Target, an Sm domain-containing protein from Candidatus Lokiarchaeota: MSNQNNRNKNPLNILQAAQNSQILLRLKDGTEYRGLLKEIDAYMNMILENCTELMEGSPVAKYSEIFIRGNNLLFIKPDASQIM

Starting nanobody (VHH): EVQLVESGGGLVQPGGSLRLSCAASGFSLSDILVIHWVRRAPGKGEELVARILLIFGTTYYADSVKGRFTISADISKNTAYLQMNSLRVEDTAVYYCARQLLGDVVVLNPEYADHWGQGTLVTVSS

The two are predicted to dock like this:
């Protein structure tokens, strides 16, 4: 409801538009995840598919599907330069 | 006490249908969790069949059952369901439901489930 007045700058609209696209996110502990954003809600709870975990920029693991609670999120951004 | 109780298995002919139930007690299906359905055929390992992530209402299905099986939940009855249509002989297995609680960062996988039901046998045979 509160988002209906937004013309182009609603952060939730930007994140929902990124649904089914490649994203990069960083948690407060410094861990990063790159993957396909399948689900996101208003609390920033997320499901990522075909996910790569990165520590200090280096890939350390891959997961088919991972759940991330929004309270740990530092930032999220589109990763249009990456197919993986 | 956390419990999951499966029911609804039985003998059915190929092409038939069954609906399995997974009645939960000691917790609410409205919690942040996943319910998995996993099957084990005689002499075979475990296969994840389907799961439902209840806060999103989103589902996953194994390729072997896509289009034939539907997972769902009824929060008011605290029960998850697996509707199995167009059953085949290779669907013969003991079917289990399992709960996985979702912490801060969690891989969605039944190997991390903390509670399992007793299983219900589904036999698909002419």
């Amino acid at each position: 409801m509160s988002n209906q007045n937004n013309r182009n700058k609603n952060p939730l609209n930007i994140l929902q538009a990124a649904q089914n696209s490649q994203i990069l996110l960083r948690l407060k502990d410094g861990t990063e995840y790159r993957g396909l954003l399948k689900e996101i809600d208003a609390y920033m709870n997320m499901i990522l598919e075909n996910c790569t975990e990165l520590m200090e920029g280096s890939p350390v693991a891959k997961y088919s599907e991972i759940f991330i609670r929004g309270n740990n999120l530092l930032f999220i951004k589109p990763d249009a330069s990456q197919i993986m | 006490e956390v419990q999951l109780v499966e029911s609804g298995g039985g003998l059915v002919q190929p092409g038939g249908s069954l609906r399995l139930s997974c009645a939960a007690s000691g917790f609410s299906l409205s919690d942040i969790l996943v319910i998995h359905w996993v099957r084990r055929a005689p002499g075979k390992g475990e296969e994840l069949v389907a799961r439902i992530l209840l806060i999103f209402g989103t589902t996953y299905y194994a390729d072997s059952v896509k289009g034939r099986f539907t997972i769902s939940a009824d929060i008011s009855k605290n029960t998850a369901y697996l509707q199995m249509n167009s059953l085949r002989v290779e669907d013969t297995a003991v079917y289990y439901c399992a709960r996985q609680l979702l912490g801060d960062v969690v891989v969605l996988n039944p190997e991390y489930a903390d509670h399992w039901g007793q299983g219900t046998l589904v036999t698909v045979s002419s």

The site lies mostly on the target's β-strands. The binder's CDR3 runs alongside target residues E65 to R69, pairing backbone to backbone through D104, V106 and L108. In CDR2, binder F56 rests on a patch that includes target D41, M46, I47 and F67, and binder R51 forms a salt bridge with target E65. Numbering is sequential along each chain and follows no antibody scheme.

All structures and binding effects described here are computed predictions, not measurements. Every change is in the binder, and each mutant is made from and compared with the baseline, the best design up to that point.

Applied to the baseline, V105T is predicted to be binding-neutral. In CDR3, V105 packs against target Y33 and I66, whereas the similarly sized but more polar threonine only grazes target F67. Binder D104 also loses its contacts with target N72. The contacts do not explain why these losses cost so little, and valine is kept.

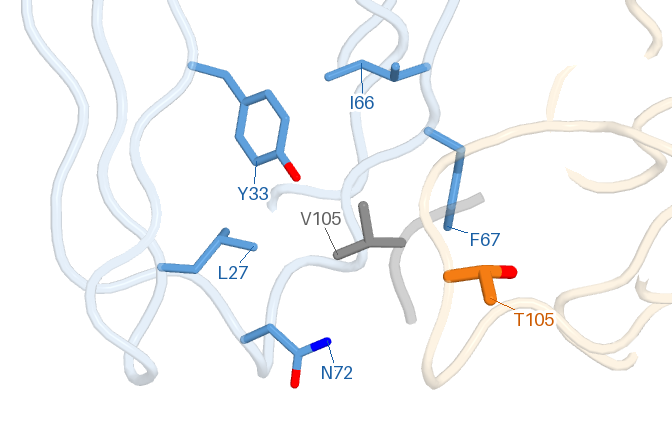
V105T near target Y33, I66, F67 and N72, with the old side chain in gray, the new one in orange and target residues in blue. Dashes in these pictures mark polar contacts in a single prediction; some don't hold up in repeat predictions, and the text doesn't count them.

Taken alone, the I55N mutant is expected to bind about as tightly as the baseline. The CDR2 isoleucine lies against target F67, while asparagine finds no lasting partner. This nonpolar contact therefore seems to contribute little, and the baseline stands.

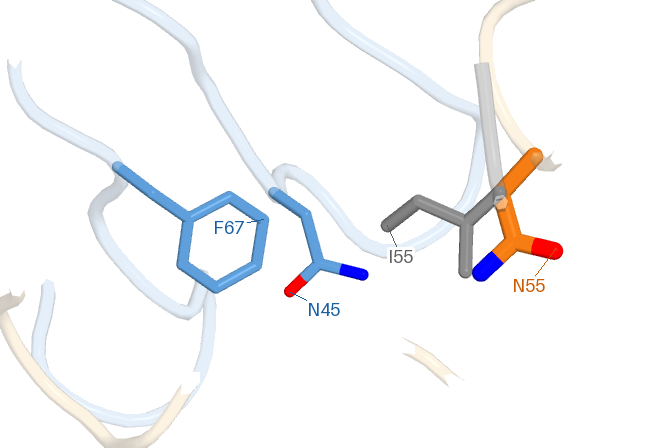
I55N beside target N45 and F67.

As a result of F56W, predicted affinity toward the target is gained. Tryptophan gives up target I40 but covers the rest of the phenylalanine's patch (E39, D41, N45, M46, I47 and F67) and adds a hydrogen bond to target D41. An indole offers both a broad ring and an NH donor, which plausibly suits this partly acidic, partly nonpolar surface. F56W is carried forward.

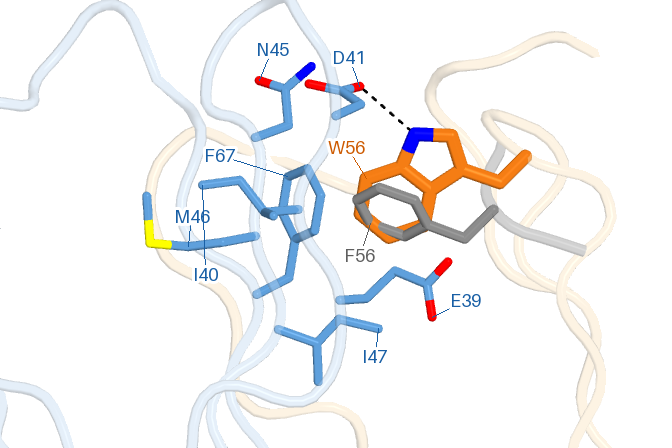
F56W among target E39, I40, D41, N45, M46, I47 and F67.

As far as binding the target goes, V106F is predicted to be strongly detrimental. V106 sits in the middle of the paired CDR3 segment, its backbone hydrogen-bonded to that of target F67. With phenylalanine the binder cannot be placed reliably, perhaps because the ring is too bulky here. Valine stays.

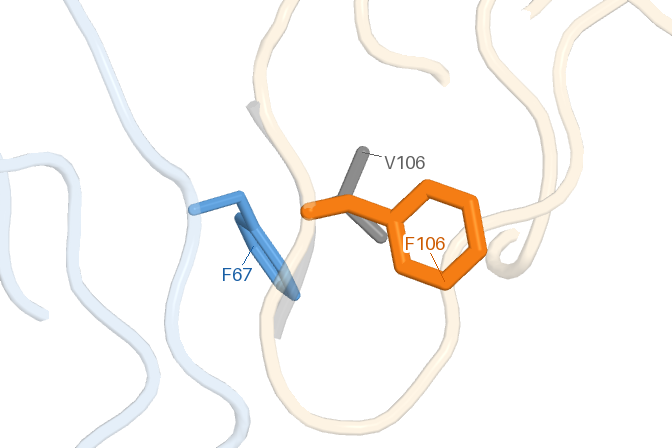
V106F beside target F67.

Applied to the baseline, V106Y strongly disfavors modelled binding. The backbone bond to target F67 survives and binder V105 gains contact with target I68, but binder L102 loses its backbone hydrogen bond to target R69. These modest shifts hardly account for so large a penalty, although both aromatic substitutions suggest that position 106 prefers a compact residue. The change is dropped.

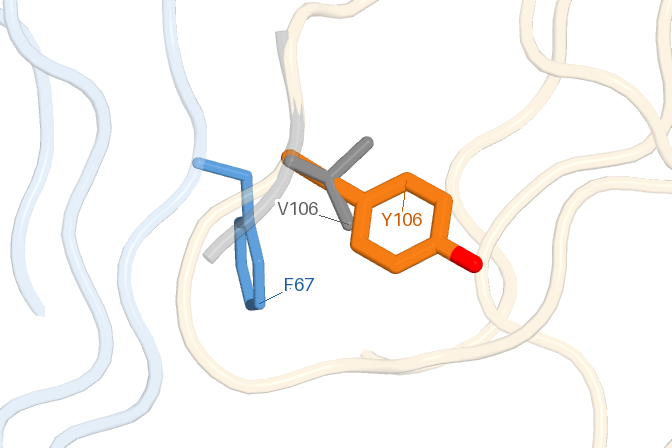
V106Y beside target F67.

The L53W+T58S+V105I+L108Y mutant is expected to bind far less tightly than the baseline. In CDR2 of the baseline, L53 meets target I47 and T58 brushes target E39. In CDR3, V105 meets target Y33 and I66, and L108 lies against target I47, E65 and F67. The mutant yields no dependable complex and is set aside. Replacing leucines with large aromatics may crowd the interface, but no single change can be blamed.

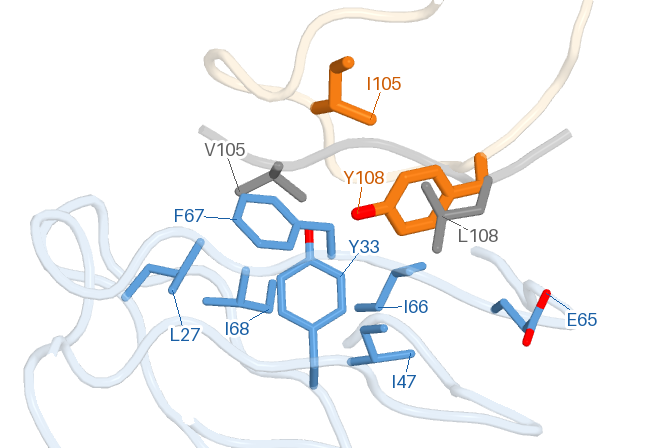
L108Y and V105I with target Y33, I47, E65, I66 and F67.

As a result of L102F+D104Y+L108N, much of the computed affinity is lost. These CDR3 changes replace a leucine resting on target F67, an aspartate that in this baseline forms a salt bridge with target R69, and the leucine spanning target I47, E65 and F67. Removing both charge and nonpolar packing could be costly, but the mutant's binding geometry is too uncertain to tell. None of the changes is kept.

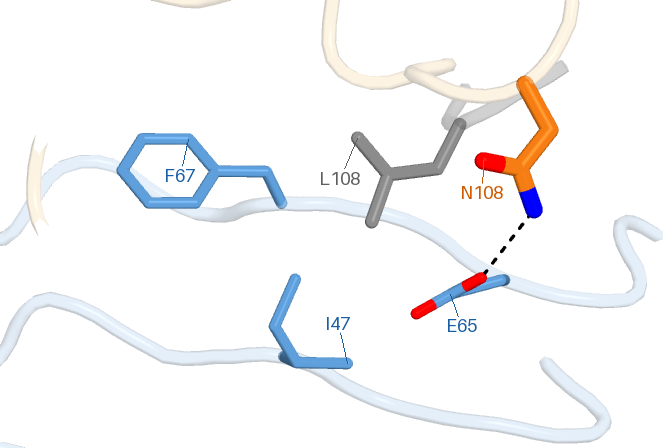
L108N with target I47, E65 and F67.

For predicted binding, R51K+L102W+D104H is beneficial. Lysine preserves the salt bridge to target E65. W102 packs against target R69 as well as F67, though the backbone hydrogen bond from this position disappears. H104 keeps the backbone pairing with target R69 and the contact with N72, but not the salt bridge. Elsewhere, binder L33 in CDR1 reaches target F67, binder I55 reaches target N45, and binder V105 shifts from target I66 to I68. Added packing may outweigh the polar losses, but the credit cannot be divided. All three changes enter the baseline.

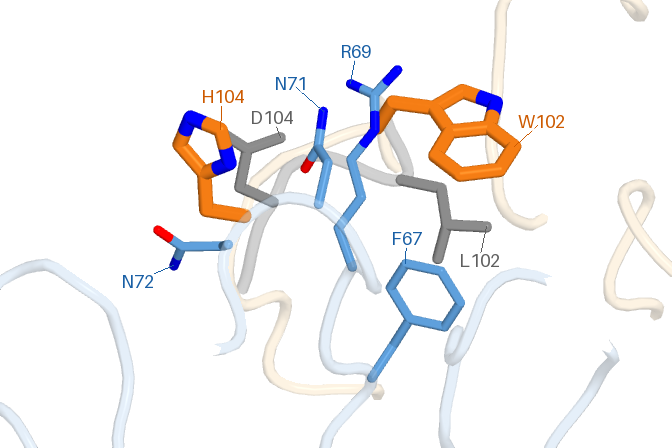
D104H and L102W with target F67, R69, N71 and N72.

Applied to the baseline, K51H+W56P+H104E is predicted to disfavor binding. H51 makes a hydrogen bond to target E65 in place of the salt bridge, and E104 retains only the backbone pairing with target R69. Proline leaves the entire tryptophan patch without steady contact, which is a likely, though not isolated, source of the loss. New contacts elsewhere, including a backbone hydrogen bond from binder T59 to target K38, do not compensate, and the baseline is retained.

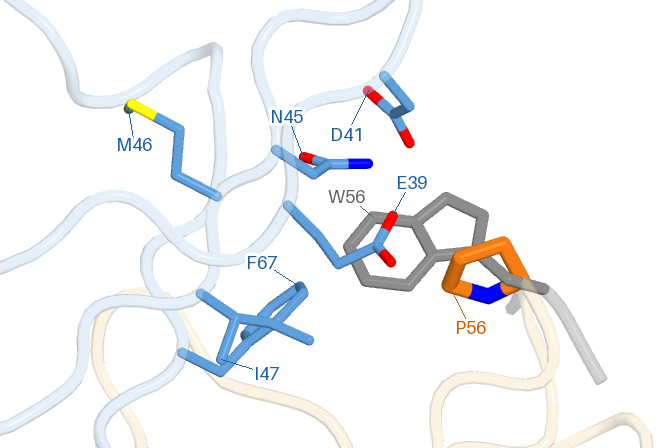
W56P with target E39, D41, N45, M46, I47 and F67.

In the predictions, the L53N+H104D+L108V mutant may well bind as tightly as the baseline. N53 only skims target I47, where leucine packed, and D104 makes the same contacts as histidine. The shorter V108 holds target E65 and I66 but no longer reaches I47 or F67. Binder V105 and V107 gain packing on target I66, while binder W56 loses its hydrogen bond to target D41. Gains and losses may cancel, and the mutant is not adopted.

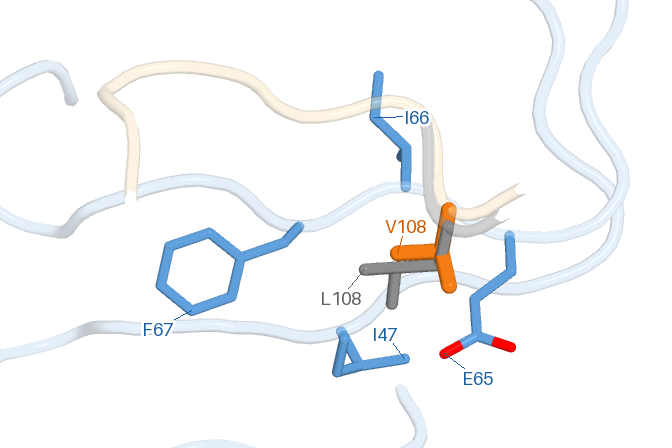
L108V with target I47, E65, I66 and F67.

As a result of K51Y+L53H+H104W+V105Y, predicted affinity falls sharply. The changes remove the positive charge facing target E65 and put larger rings at positions that contact target I47, N72, Y33 and I68. No trustworthy complex emerges, so charge loss and crowding remain conjectures. The baseline is unchanged.

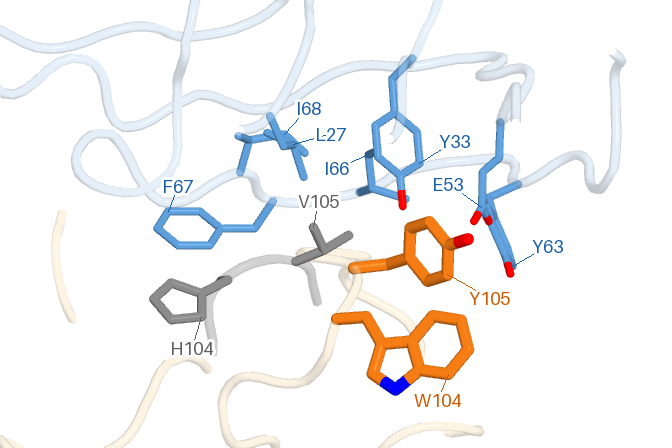
V105Y and H104W laid onto the earlier design's pose, with target L27, Y33, Y63, I66, F67 and I68.

As far as modelled binding goes, K51D is detrimental. Lysine forms a salt bridge with target E65, whereas the short, negatively charged aspartate makes no stable contact and may be repelled. This isolated change supports a cationic side chain at this CDR2 position, and lysine is kept.

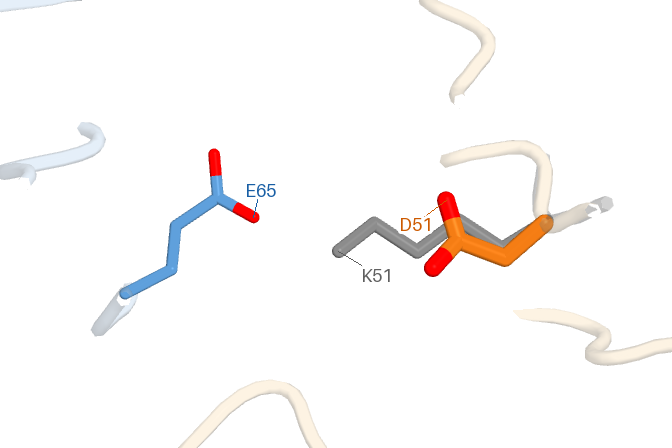
K51D with target E65.

Applied to the baseline, V107I is computed to be binding-neutral. Both side chains rest against target Y63. The extra carbon appears to be accommodated without finding a new partner, and valine remains.

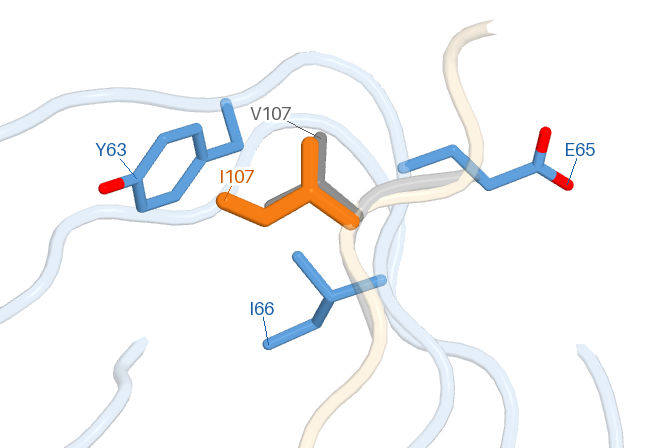
V107I with target Y63, E65 and I66.

The L53I+I55V+V105I mutant is expected to bind less tightly than the baseline. I53 still meets target I47, but V55 falls short of target N45, and I105 exchanges target I68 for L27 while keeping Y33. All three side chains remain aliphatic, so shape presumably matters as well as hydrophobicity. The responsible change is not isolated, and none is retained.

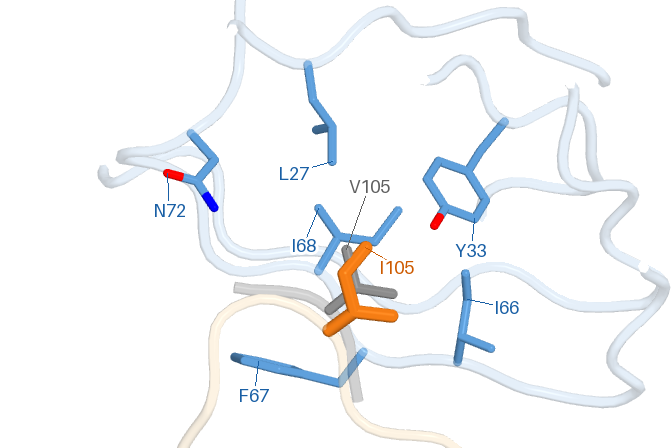
V105I with target L27, Y33, I66 and I68.

As a result of I55F+W102F+V106K+L108K, a large share of the predicted affinity is lost. In the baseline, I55 touches target N45, W102 covers target F67 and R69, and V106 and L108 both pack against the target strand with which their backbones pair. Lysines would bring charge into that largely nonpolar packing, a plausible cause that cannot be checked because the mutant has no well-defined placement. It is discarded.

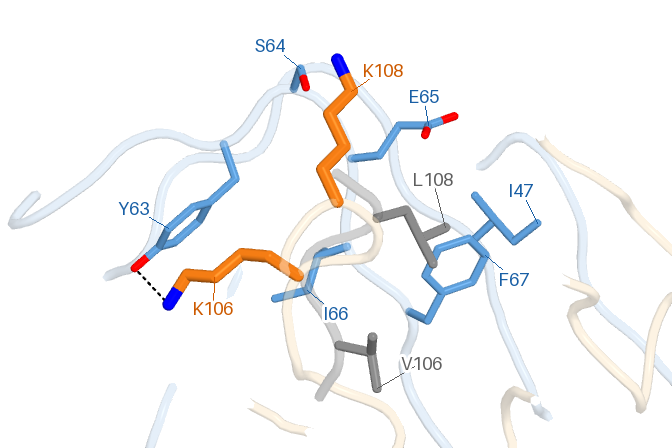
L108K and V106K with target I47, Y63, E65, I66 and F67.

For binding to the target, L108Y is predicted to be severely detrimental. Leucine fits against target I47, E65, I66 and F67 while its backbone pairs with E65. Tyrosine alone is enough to leave the complex unresolved, which suggests that a long, rigid ring does not fit and may also account for the earlier mutant containing L108Y. The change is rejected.

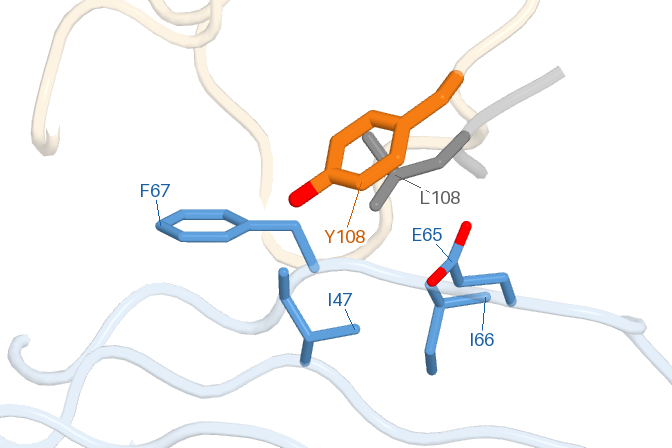
L108Y with target I47, E65, I66 and F67.

Applied to the baseline, L33T+W102D+H104N+Y112L heavily disfavors computed binding. T33 and N104 keep their predecessors' contacts, and L112 loses only a glancing touch on target Y63. D102 gains a salt bridge to target R69 but gives up the tryptophan's packing on F67 and R69. An ion pair may be a poor substitute for that packing, though the other changes could contribute. The baseline stands.

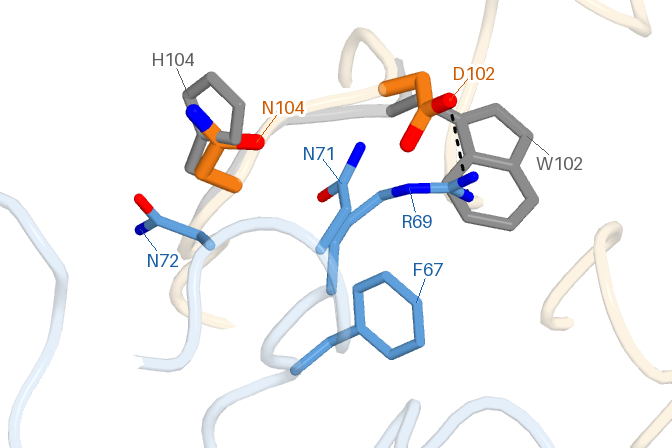
H104N and W102D with target F67, R69, N71 and N72.

The L33I+K51R+W102S+V107L mutant is predicted to bind much less tightly than the baseline. I33, R51 and L107 preserve the contacts with target F67, E65 and Y63, respectively, and binder N109 gains a hydrogen bond to target S64. The small, polar S102, however, loses target F67 and scarcely reaches R69. Lost packing at position 102 is again the likeliest explanation, and the mutant is set aside.

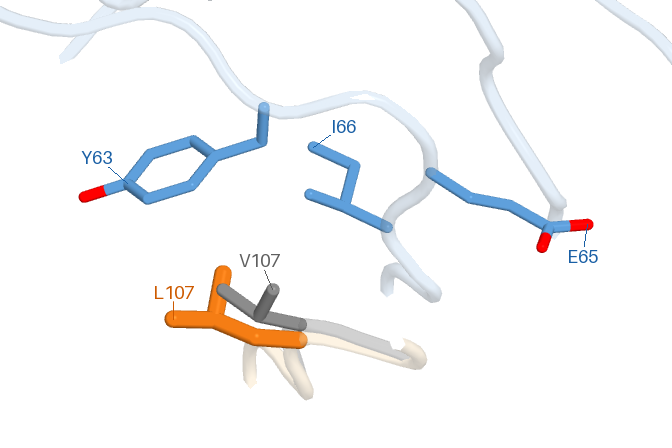
V107L with target Y63, E65 and I66.

As a result of W56F+W102L+H104D+L108V, modelled affinity is gained. F56 loses the hydrogen bond to target D41 but recovers I40, and L102 keeps target F67 while releasing R69. D104 adds a hydrogen bond to target N72. V108 withdraws from target I47 and F67 yet retains its backbone pairing and its packing on E65 and I66. Binder T58 now packs against target E39, and binder V105 trades target Y33 for I66. The smaller side chains may fit better as a set, although none is tested alone here. All four changes are carried forward.

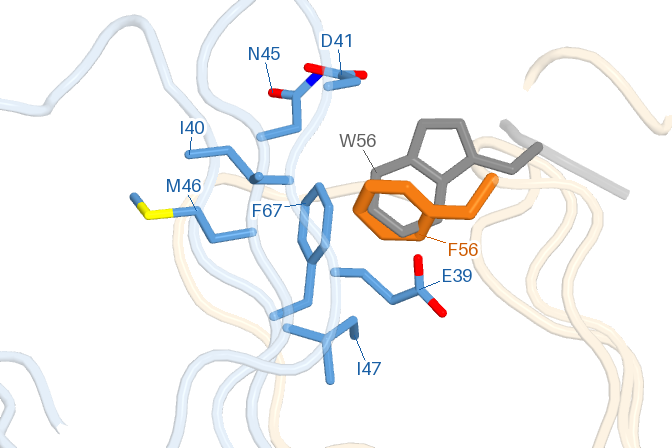
W56F among target E39, I40, D41, N45, M46, I47 and F67.

This last mutant is the best design overall: EVQLVESGGGLVQPGGSLRLSCAASGFSLSDILVIHWVRRAPGKGEELVAKILLIFGTTYYADSVKGRFTISADISKNTAYLQMNSLRVEDTAVYYCARQLLGDVVVVNPEYADHWGQGTLVTVSS

Positions 56, 102 and 104 have returned to their starting residues, so the net difference is R51K+L108V. With this pair the design is predicted to bind far better than the starting nanobody, and its interface is modelled with confidence.

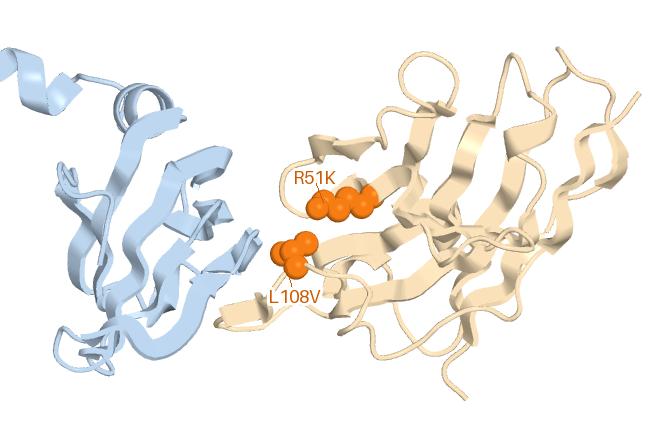
The whole final complex, with the target in pale blue, the binder in pale orange and the side chains changed by R51K+L108V as orange spheres.

The predictions favor a binder whose CDR3 pairs with the target backbone at R69, F67 and E65 through positions 104, 106 and 108. Compact aliphatic side chains suit positions 105 to 108, all valine in the best design, in keeping with valine's preference for extended strands. Position 104 accepts aspartate or histidine beside target N72, and position 102 does best with leucine or tryptophan covering target F67. In CDR2, the predictions favor phenylalanine or tryptophan at 56 for the patch around target M46 and I47, and a positive charge at 51 opposite target E65. Binder positions 55 and 107 tolerate at least some variation.

The clearest things to avoid are aromatic rings at binder position 106, tyrosine at 108 and aspartate at 51, each predicted to weaken binding on its own. Proline at 56, small polar residues at 102 and lysines at 106 and 108 also appear unfavorable, though that evidence comes only from combined changes.